Changing a nanobody against a Deinococcus YncE family protein

Target, a YncE family protein from Deinococcus (possibly one domain of it): LADAANDRVLEVRAWPLQVLRQYRVPDGVAGLSAVSGPDGARVYFKGVRGEVGVLGGPQVTLAEETGQPLADVMDGVLLFGGQLFVTHHLSGEVCALDPDTLAVQRRMPLGGMPVALAPYEGDLLVLDVTGRLLRVSTAGEILQRWAVPGHPDKFSVSGRAALLSDRAGTVTRVPLGGGAVTQMTLDHPMDVLALPGGAFAVAEGSRGLRVLDSDLHTTVHLGQQGQLLPARP

Starting binder, a 119-residue nanobody: QVKLQESGGGLVQPGGSLRLSCASSVPIQIPSFMGWYRQAPGKQRELVAGINRYGIPLYADSVKGRFTISRDDAKNTVFLQMNSLTTEDTAVYYCNAFEYQYLRYGFYWGQGTQVTVSS

A model of the two together, with the target as the first chain:
Amino acid sequence: LADAANDRVLEVRAWPLQVLRQYRVPDGVAGLSAVSGPDGARVYFKGVRGEVGVLGGPQVTLAEETGQPLADVMDGVLLFGGQLFVTHHLSGEVCALDPDTLAVQRRMPLGGMPVALAPYEGDLLVLDVTGRLLRVSTAGEILQRWAVPGHPDKFSVSGRAALLSDRAGTVTRVPLGGGAVTQMTLDHPMDVLALPGGAFAVAEGSRGLRVLDSDLHTTVHLGQQGQLLPARP
Amino acid sequence: QVKLQESGGGLVQPGGSLRLSCASSVPIQIPSFMGWYRQAPGKQRELVAGINRYGIPLYADSVKGRFTISRDDAKNTVFLQMNSLTTEDTAVYYCNAFEYQYLRYGFYWGQGTQVTVSS
Repeated sequence: LADAANDRVLEVRAWPLQVLRQYRVPDGVAGLSAVSGPDGARVYFKGVRGEVGVLGGPQVTLAEETGQPLADVMDGVLLFGGQLFVTHHLSGEVCALDPDTLAVQRRMPLGGMPVALAPYEGDLLVLDVTGRLLRVSTAGEILQRWAVPGHPDKFSVSGRAALLSDRAGTVTRVPLGGGAVTQMTLDHPMDVLALPGGAFAVAEGSRGLRVLDSDLHTTVHLGQQGQLLPARP
Repeated sequence: QVKLQESGGGLVQPGGSLRLSCASSVPIQIPSFMGWYRQAPGKQRELVAGINRYGIPLYADSVKGRFTISRDDAKNTVFLQMNSLTTEDTAVYYCNAFEYQYLRYGFYWGQGTQVTVSS
């Protein structure tokens, strides 16, 4: 989980919920995508100054088509289907990069302000902070759209549902196969991670971590230093 | 810091047109995205149309072909031309400016302008 308000990345165990490690990131990280390998995890990152790379490894800095540097940009990154996808919210696109060379191979114009990515059933889900969730093929074709309330900028998928976090104080659950959208008010939700059984972990900035079940009931609440807090609906 | 002032709302018959204006206190190229959201009674606020700093528009499906977003950089103003209006377009229309960067993020709203489409 990325926790930009505290300049950190959290490594957590999902069952039982436990914070395993904290990484300090002094230049700021906007997104992470990890793949397991024989030598441990390879973690791709997207930096806030347009960086895309591997933690502890090579990186490049992306530029807009106008040649302007992408300084101070909050965007998402995802390794999926042998391609490294990165959002460019300022240009309204998702870029596909070679995961080894980091060269841009393709630009996928979606409009709006795409800010986050996740895999879903062979396709991409793309969160547009202007109020859309999009299902997009890896070739860039928009297959489905959901209008979503507020300005959520992070999300995670468990099964056929997405949980979206909005820094203004809400989380939104979107059933991807159809059905009613549900919401819960939380204190400063910054990021979200899907857990087994339709549950989700939510990073609450300086307040710690919260675990929600599939009905958005709090089942675990940890403080900033890992202390167990009372669970609340 | 961004201050937004809407104008141009009012009462109009079905099939009619209105032009909304949103004056900005900063050059309209500075925000990442500027646009219009609307909220009908009992409904949540929804995107109608927007334009990014490169001039690329985005429209809600319900208004494509009927509404056009544009900007006048010299006047620091974003416009929404609304044609072929129906009663379903009745709402308060809010101008929004949108900064989404590491050290500067936020959603700046105008106070809204009422659009009413009725016979």

The site includes a largely nonpolar patch around the target's Met113, Val115 and Val129, along with polar residues such as His89, Thr130, His151 and Asp153. The binder meets it with all three CDR loops and part of its framework. Numbering is sequential along each chain, not by an antibody scheme.

All structures and binding outcomes here are predicted, not measured. Each candidate is made from, and compared with, the best design so far, called the baseline.

1. Q: The binder's Phe33, in CDR1, rests against the target's Met113 and Thr130. Does serine in place of Phe33 enhance binding?

A: No, predicted binding falls sharply, and the baseline stands. The candidate cannot be placed reliably on the target. Serine is probably too small and polar to replace the ring against Met113.

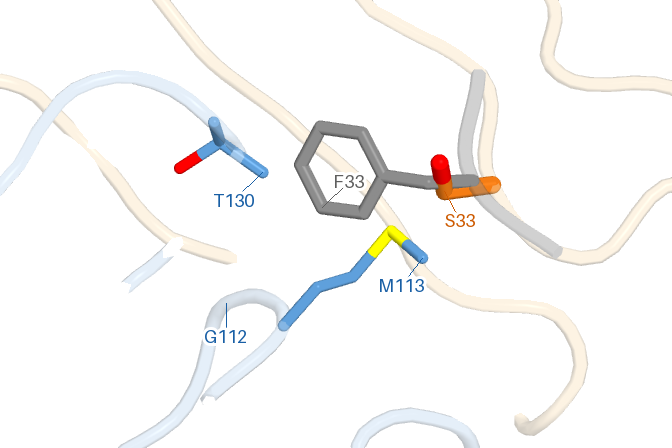
Serine (orange) in place of Phe33 (gray), with the candidate laid onto the baseline's pose and target Gly112, Met113 and Thr130 in blue. Only one of the repeated predictions is pictured each time, with dashes for its possible hydrogen bonds; the discussion ignores those that don't recur across predictions.

2. Q: In CDR2, Arg53 grazes the target's Leu90, and Ile56 its Ser91. Would you keep or drop valine in place of Arg53 with asparagine in place of Ile56?

A: Keep them; predicted binding improves, and this becomes the baseline. Neither new residue touches the target consistently, so the contacts do not explain the gain.

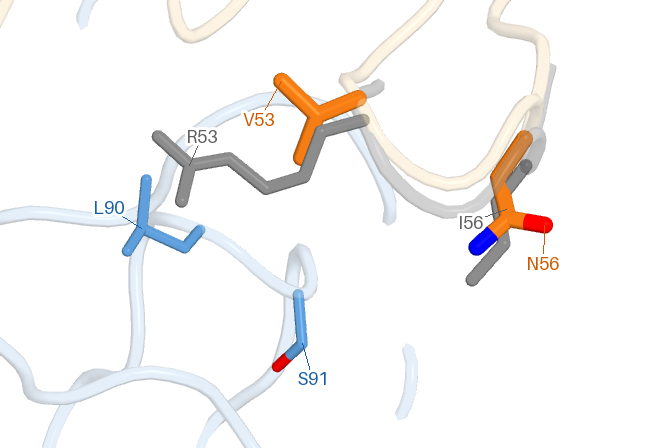
Valine in place of Arg53 and asparagine in place of Ile56, with target Leu90 and Ser91.

3. Q: Tyr54 in CDR2 lies against target Leu90 and Ser91, and Phe98 in CDR3 against target Met113 and Val129. With arginine in place of Tyr54 and proline in place of Phe98, does the binder hold on as well as before?

A: No, it is predicted to hold less well, so the baseline stays. The pose shifts: Arg54 forms a salt bridge with target Glu64, hydrogen-bonds to the Pro69 backbone and touches Leu90, while Pro98 meets target Val73. Losing the ring from the nonpolar patch may outweigh the new polar bonds, though the two changes are not separated.

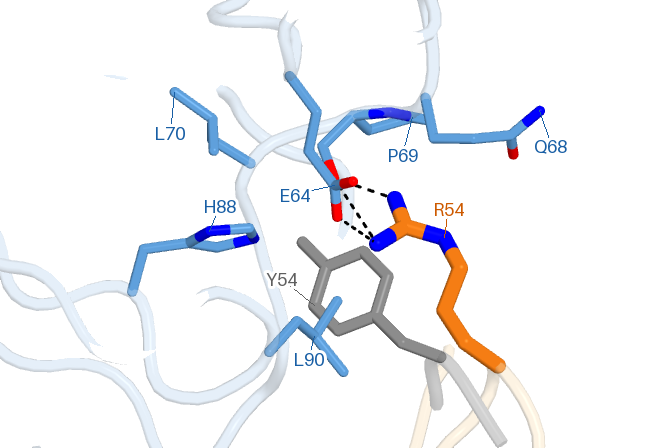
Arginine in place of Tyr54, with the old binder laid onto the new pose, near target Glu64, Pro69 and Leu90.

4. Q: Leu58 in CDR2 leans on the target's Arg132. Does alanine in place of Leu58 enhance binding?

A: No, modelled binding is far weaker, and the change is dropped. No dependable pose emerges. Leucine probably covers the hydrocarbon stretch of the arginine side chain, which alanine is too short to do.

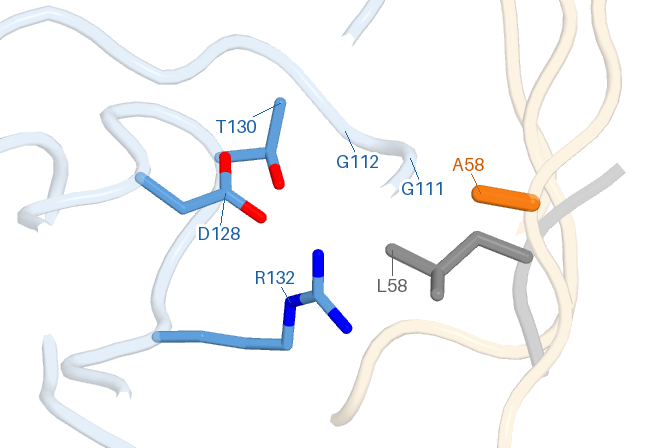
Alanine in place of Leu58, with target Asp128, Thr130 and Arg132.

5. Q: The binder's Tyr54 still lies against target Leu90 and Ser91. Would you keep or drop leucine in place of Tyr54?

A: Keep it; computed binding improves, giving a new baseline. Leu54 retains only the Ser91 contact. A smaller, nonpolar side chain may fit this target loop more easily, but the contacts alone do not show why.

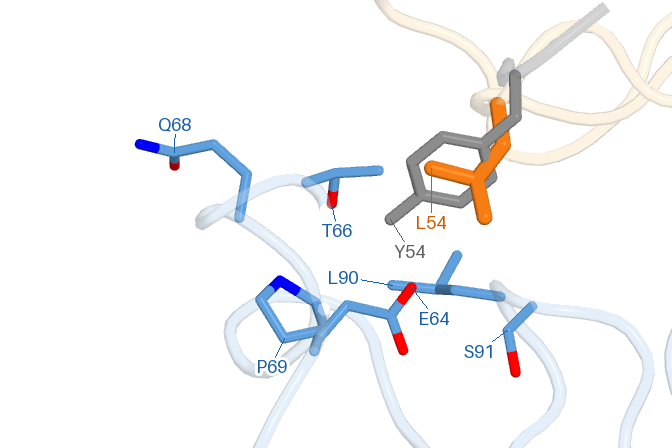
Leucine in place of Tyr54, with target Glu64, Leu90 and Ser91.

6. Q: In CDR3, Phe98 touches target Met113, Val129 and His151. Tyr100 touches target His89, Val115 and Asp153, hydrogen-bonding to Asp153 and, through its backbone, to His89. With isoleucine in place of Phe98 and methionine in place of Tyr100, does the binder hold on as well?

A: Yes, and even better by prediction, so both changes join the baseline. Ile98 meets target Met113, Thr130 and His151. Met100 keeps the backbone bond, gives up Asp153 and nestles among target Met74, His89, Met113, Val115 and Val129. The binder's Tyr105 now bonds to Asp153 and touches Met74, its Tyr37 reaches His151, and its Gln101 leaves target Asp72. These nonaromatic side chains may follow the nonpolar surface better than two rigid rings, though the credit belongs to the pair.

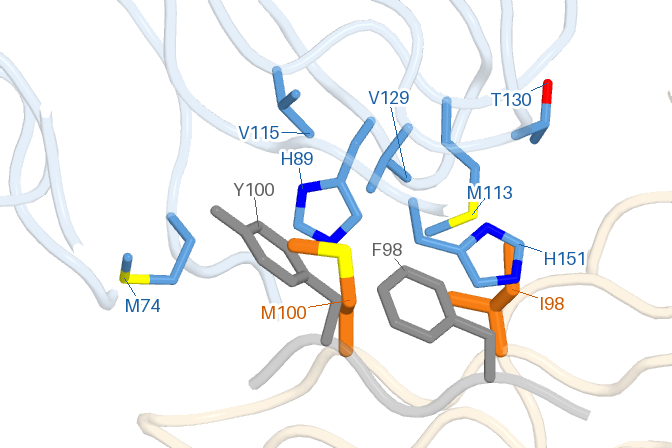
Isoleucine in place of Phe98 and methionine in place of Tyr100, with target Met74, His89, Met113, Val115, Val129, Thr130 and His151.

7. Q: Asn52 in CDR2 brushes target Leu90, Ser91 and Gly92, while Leu103 in CDR3 has no regular partner. Do histidine in place of Asn52 and serine in place of Leu103 enhance binding?

A: No, they reduce predicted binding, and neither is kept. His52 hydrogen-bonds to the backbones of target His89 and Leu90 and rests against Leu90; Ser103 stays free. The added bonds may not repay the cost of displacing water, but either change could be responsible.

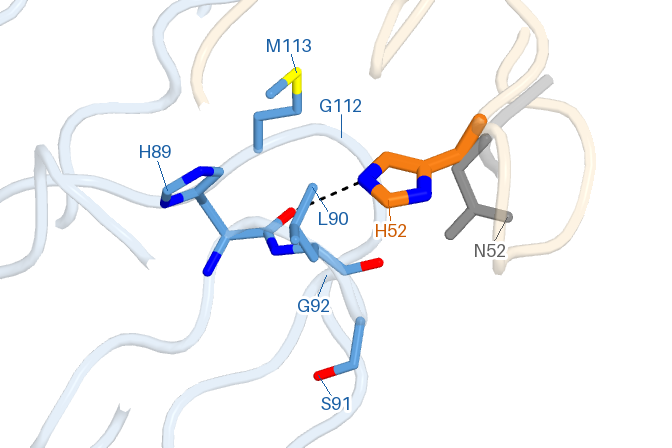
Histidine in place of Asn52, with target His89, Leu90, Ser91 and Gly92.

8. Q: The binder's Phe33 covers target Met113 and Thr130. Tyr105 in CDR3 touches target Met74 and Arg167 and hydrogen-bonds to Asp153. Would you keep or drop tryptophan in place of Phe33 with phenylalanine in place of Tyr105?

A: Either way; predicted binding hardly shifts, and the baseline stays. Trp33 holds both contacts and adds target Gly112, while Phe105 loses only the hydrogen bond. The rings seem to matter more than that bond, unless a gain and a loss cancel.

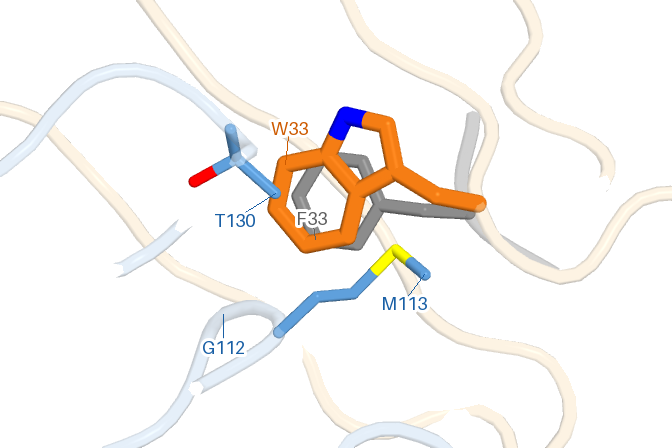
Tryptophan in place of Phe33, with target Gly112, Met113 and Thr130.

9. Q: The binder's Leu103 makes no lasting contact with the target. With phenylalanine in place of Leu103, does it hold on as well?

A: Yes, about as well in the model, and the baseline is unchanged. Phe103 finds no partner either, which probably explains the indifference.

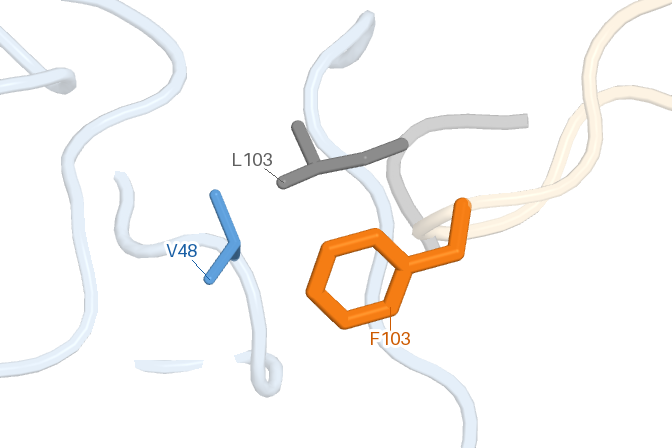
Phenylalanine in place of Leu103, with target Val48.

10. Q: In CDR1, Ser32 touches target Met113, and Phe33 both Met113 and Thr130. Do aspartate in place of Ser32 and asparagine in place of Phe33 enhance binding?

A: No, expected binding drops steeply, and both are discarded. As with serine at 33, no trustworthy pose appears. Losing the ring is a likely cause, and a charge beside Met113 may add to it.

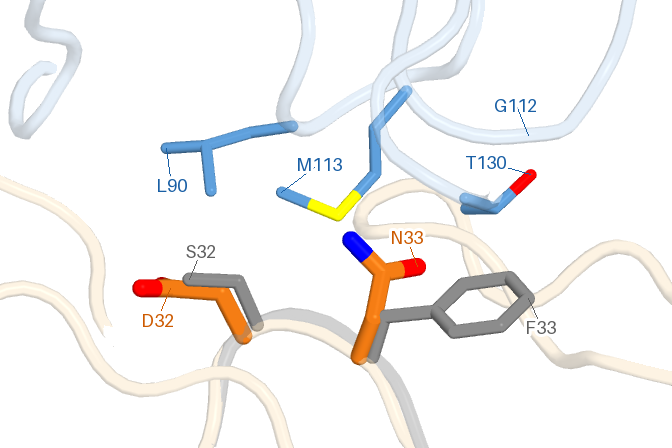
Aspartate in place of Ser32 and asparagine in place of Phe33, laid onto the baseline's pose near target Met113 and Thr130.

11. Q: In CDR2, Leu54 meets target Ser91, and Leu58 target Arg132. Would you keep or drop methionine in place of Leu54 with glycine in place of Leu58?

A: Drop them; predicted binding suffers badly. Met54 still meets Ser91 and the binder's Val53 gains target Leu90, but Gly58 loses Arg132. Given the result with alanine, shortening residue 58 is the likelier cause.

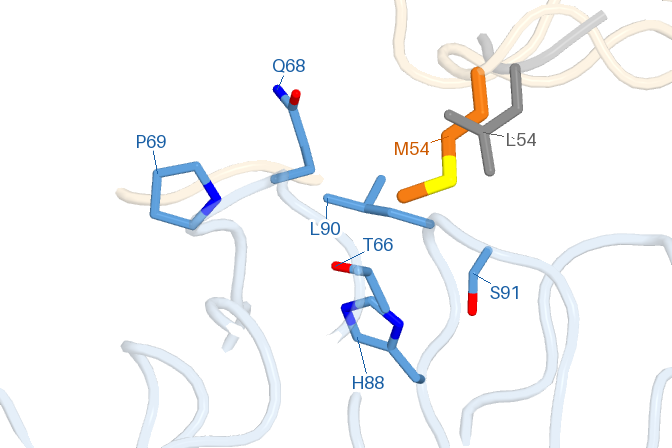
Methionine in place of Leu54, with target Leu90 and Ser91.

12. Q: The binder's Ile98 sits against target Met113, Thr130 and His151. With tyrosine in place of Ile98, does it hold on as well?

A: No, its predicted hold is far weaker, so isoleucine stays. Tyr98 touches target Met113 and Val129. The binder's Tyr37 loses its contact with His151, its Asn96 a hydrogen bond to that histidine, and its Tyr105 the bond to target Asp153. The bulky ring probably unsettles its neighbours.

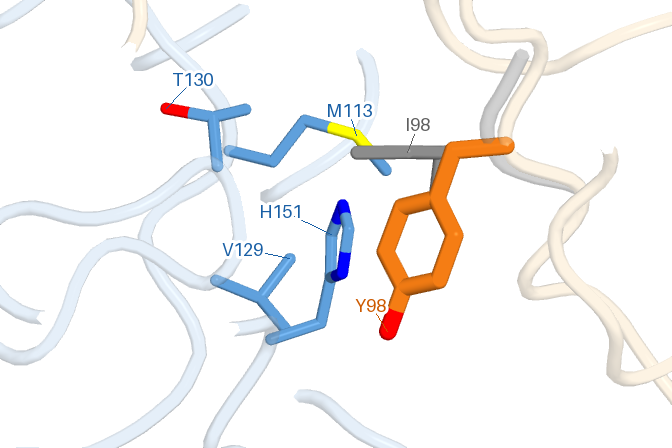
Tyrosine in place of Ile98, with target Met113, Val129, Thr130 and His151.

13. Q: Tyr102 in CDR3 lies against target Asp27, Val48 and Arg49, hydrogen-bonding to Asp27. Does phenylalanine in place of Tyr102 enhance binding?

A: No, computed binding is essentially unaltered, and tyrosine stays. Phe102 touches target Arg49 and Asp72 and bonds to Asp72 through its backbone, while the binder's Met100 gains target Val73. These new contacts may offset those lost.

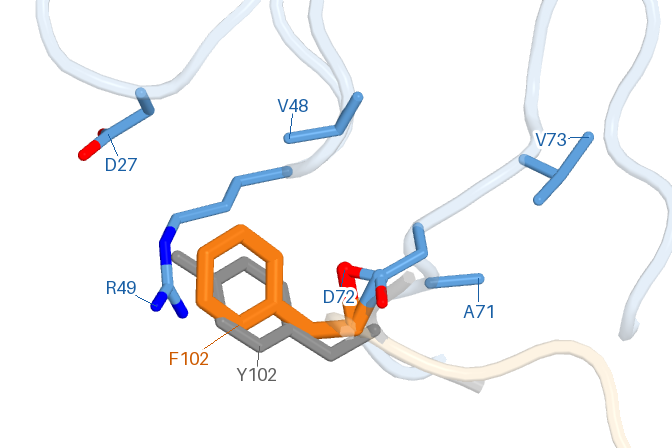
Phenylalanine in place of Tyr102, with target Asp27, Val48, Arg49 and Asp72.

14. Q: The binder's Asn52 skims target Leu90, Ser91 and Gly92, and its Ile98 meets target Met113, Thr130 and His151. Would you keep or drop serine in place of Asn52 with phenylalanine in place of Ile98?

A: Drop them; modelled binding suffers greatly. Ser52 only grazes Leu90, Phe98 touches target Val129 and His151, and both it and the binder's Ser32 are out of contact with Met113. As with tyrosine, a ring at 98 may fit this baseline poorly, though Ser52 could contribute.

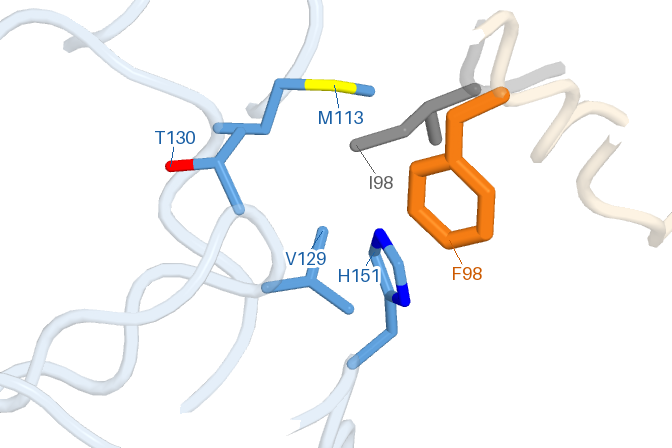
Phenylalanine in place of Ile98, with target Met113, Val129, Thr130 and His151.

The best design is candidate 6, which carries Val53, Leu54, Asn56, Ile98 and Met100. It is predicted to bind far better than the starting binder, with a confidently modelled interface.

Its sequence: QVKLQESGGGLVQPGGSLRLSCASSVPIQIPSFMGWYRQAPGKQRELVAGINVLGNPLYADSVKGRFTISRDDAKNTVFLQMNSLTTEDTAVYYCNAIEMQYLRYGFYWGQGTQVTVSS

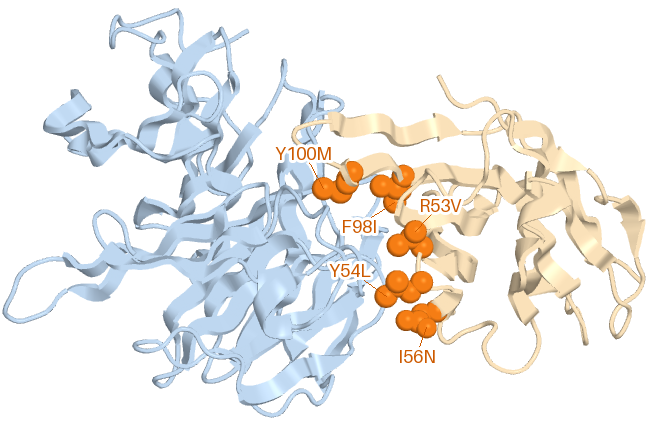
The final complex, with the target pale blue, the binder pale orange and side chains that differ from the start as orange spheres.

The predictions favor nonpolar cover for the target's Met113 patch: an aromatic ring at binder position 33, with isoleucine at 98 paired with methionine at 100. They also favor leucine at 58 against target Arg132, leucine over tyrosine at 54, and the Val53 and Asn56 pair. Around these, the binder's Tyr37, Asn96, Phe107 and Trp109 gather at target His151.

Phenylalanine appears tolerated at binder positions 102 and 103, and at 105 alongside Trp33. The predictions argue against small polar residues at 33, shortening residue 58, and putting a ring back at 98 once Met100 is present. They also give no reason to favor a candidate merely for adding a hydrogen bond or salt bridge.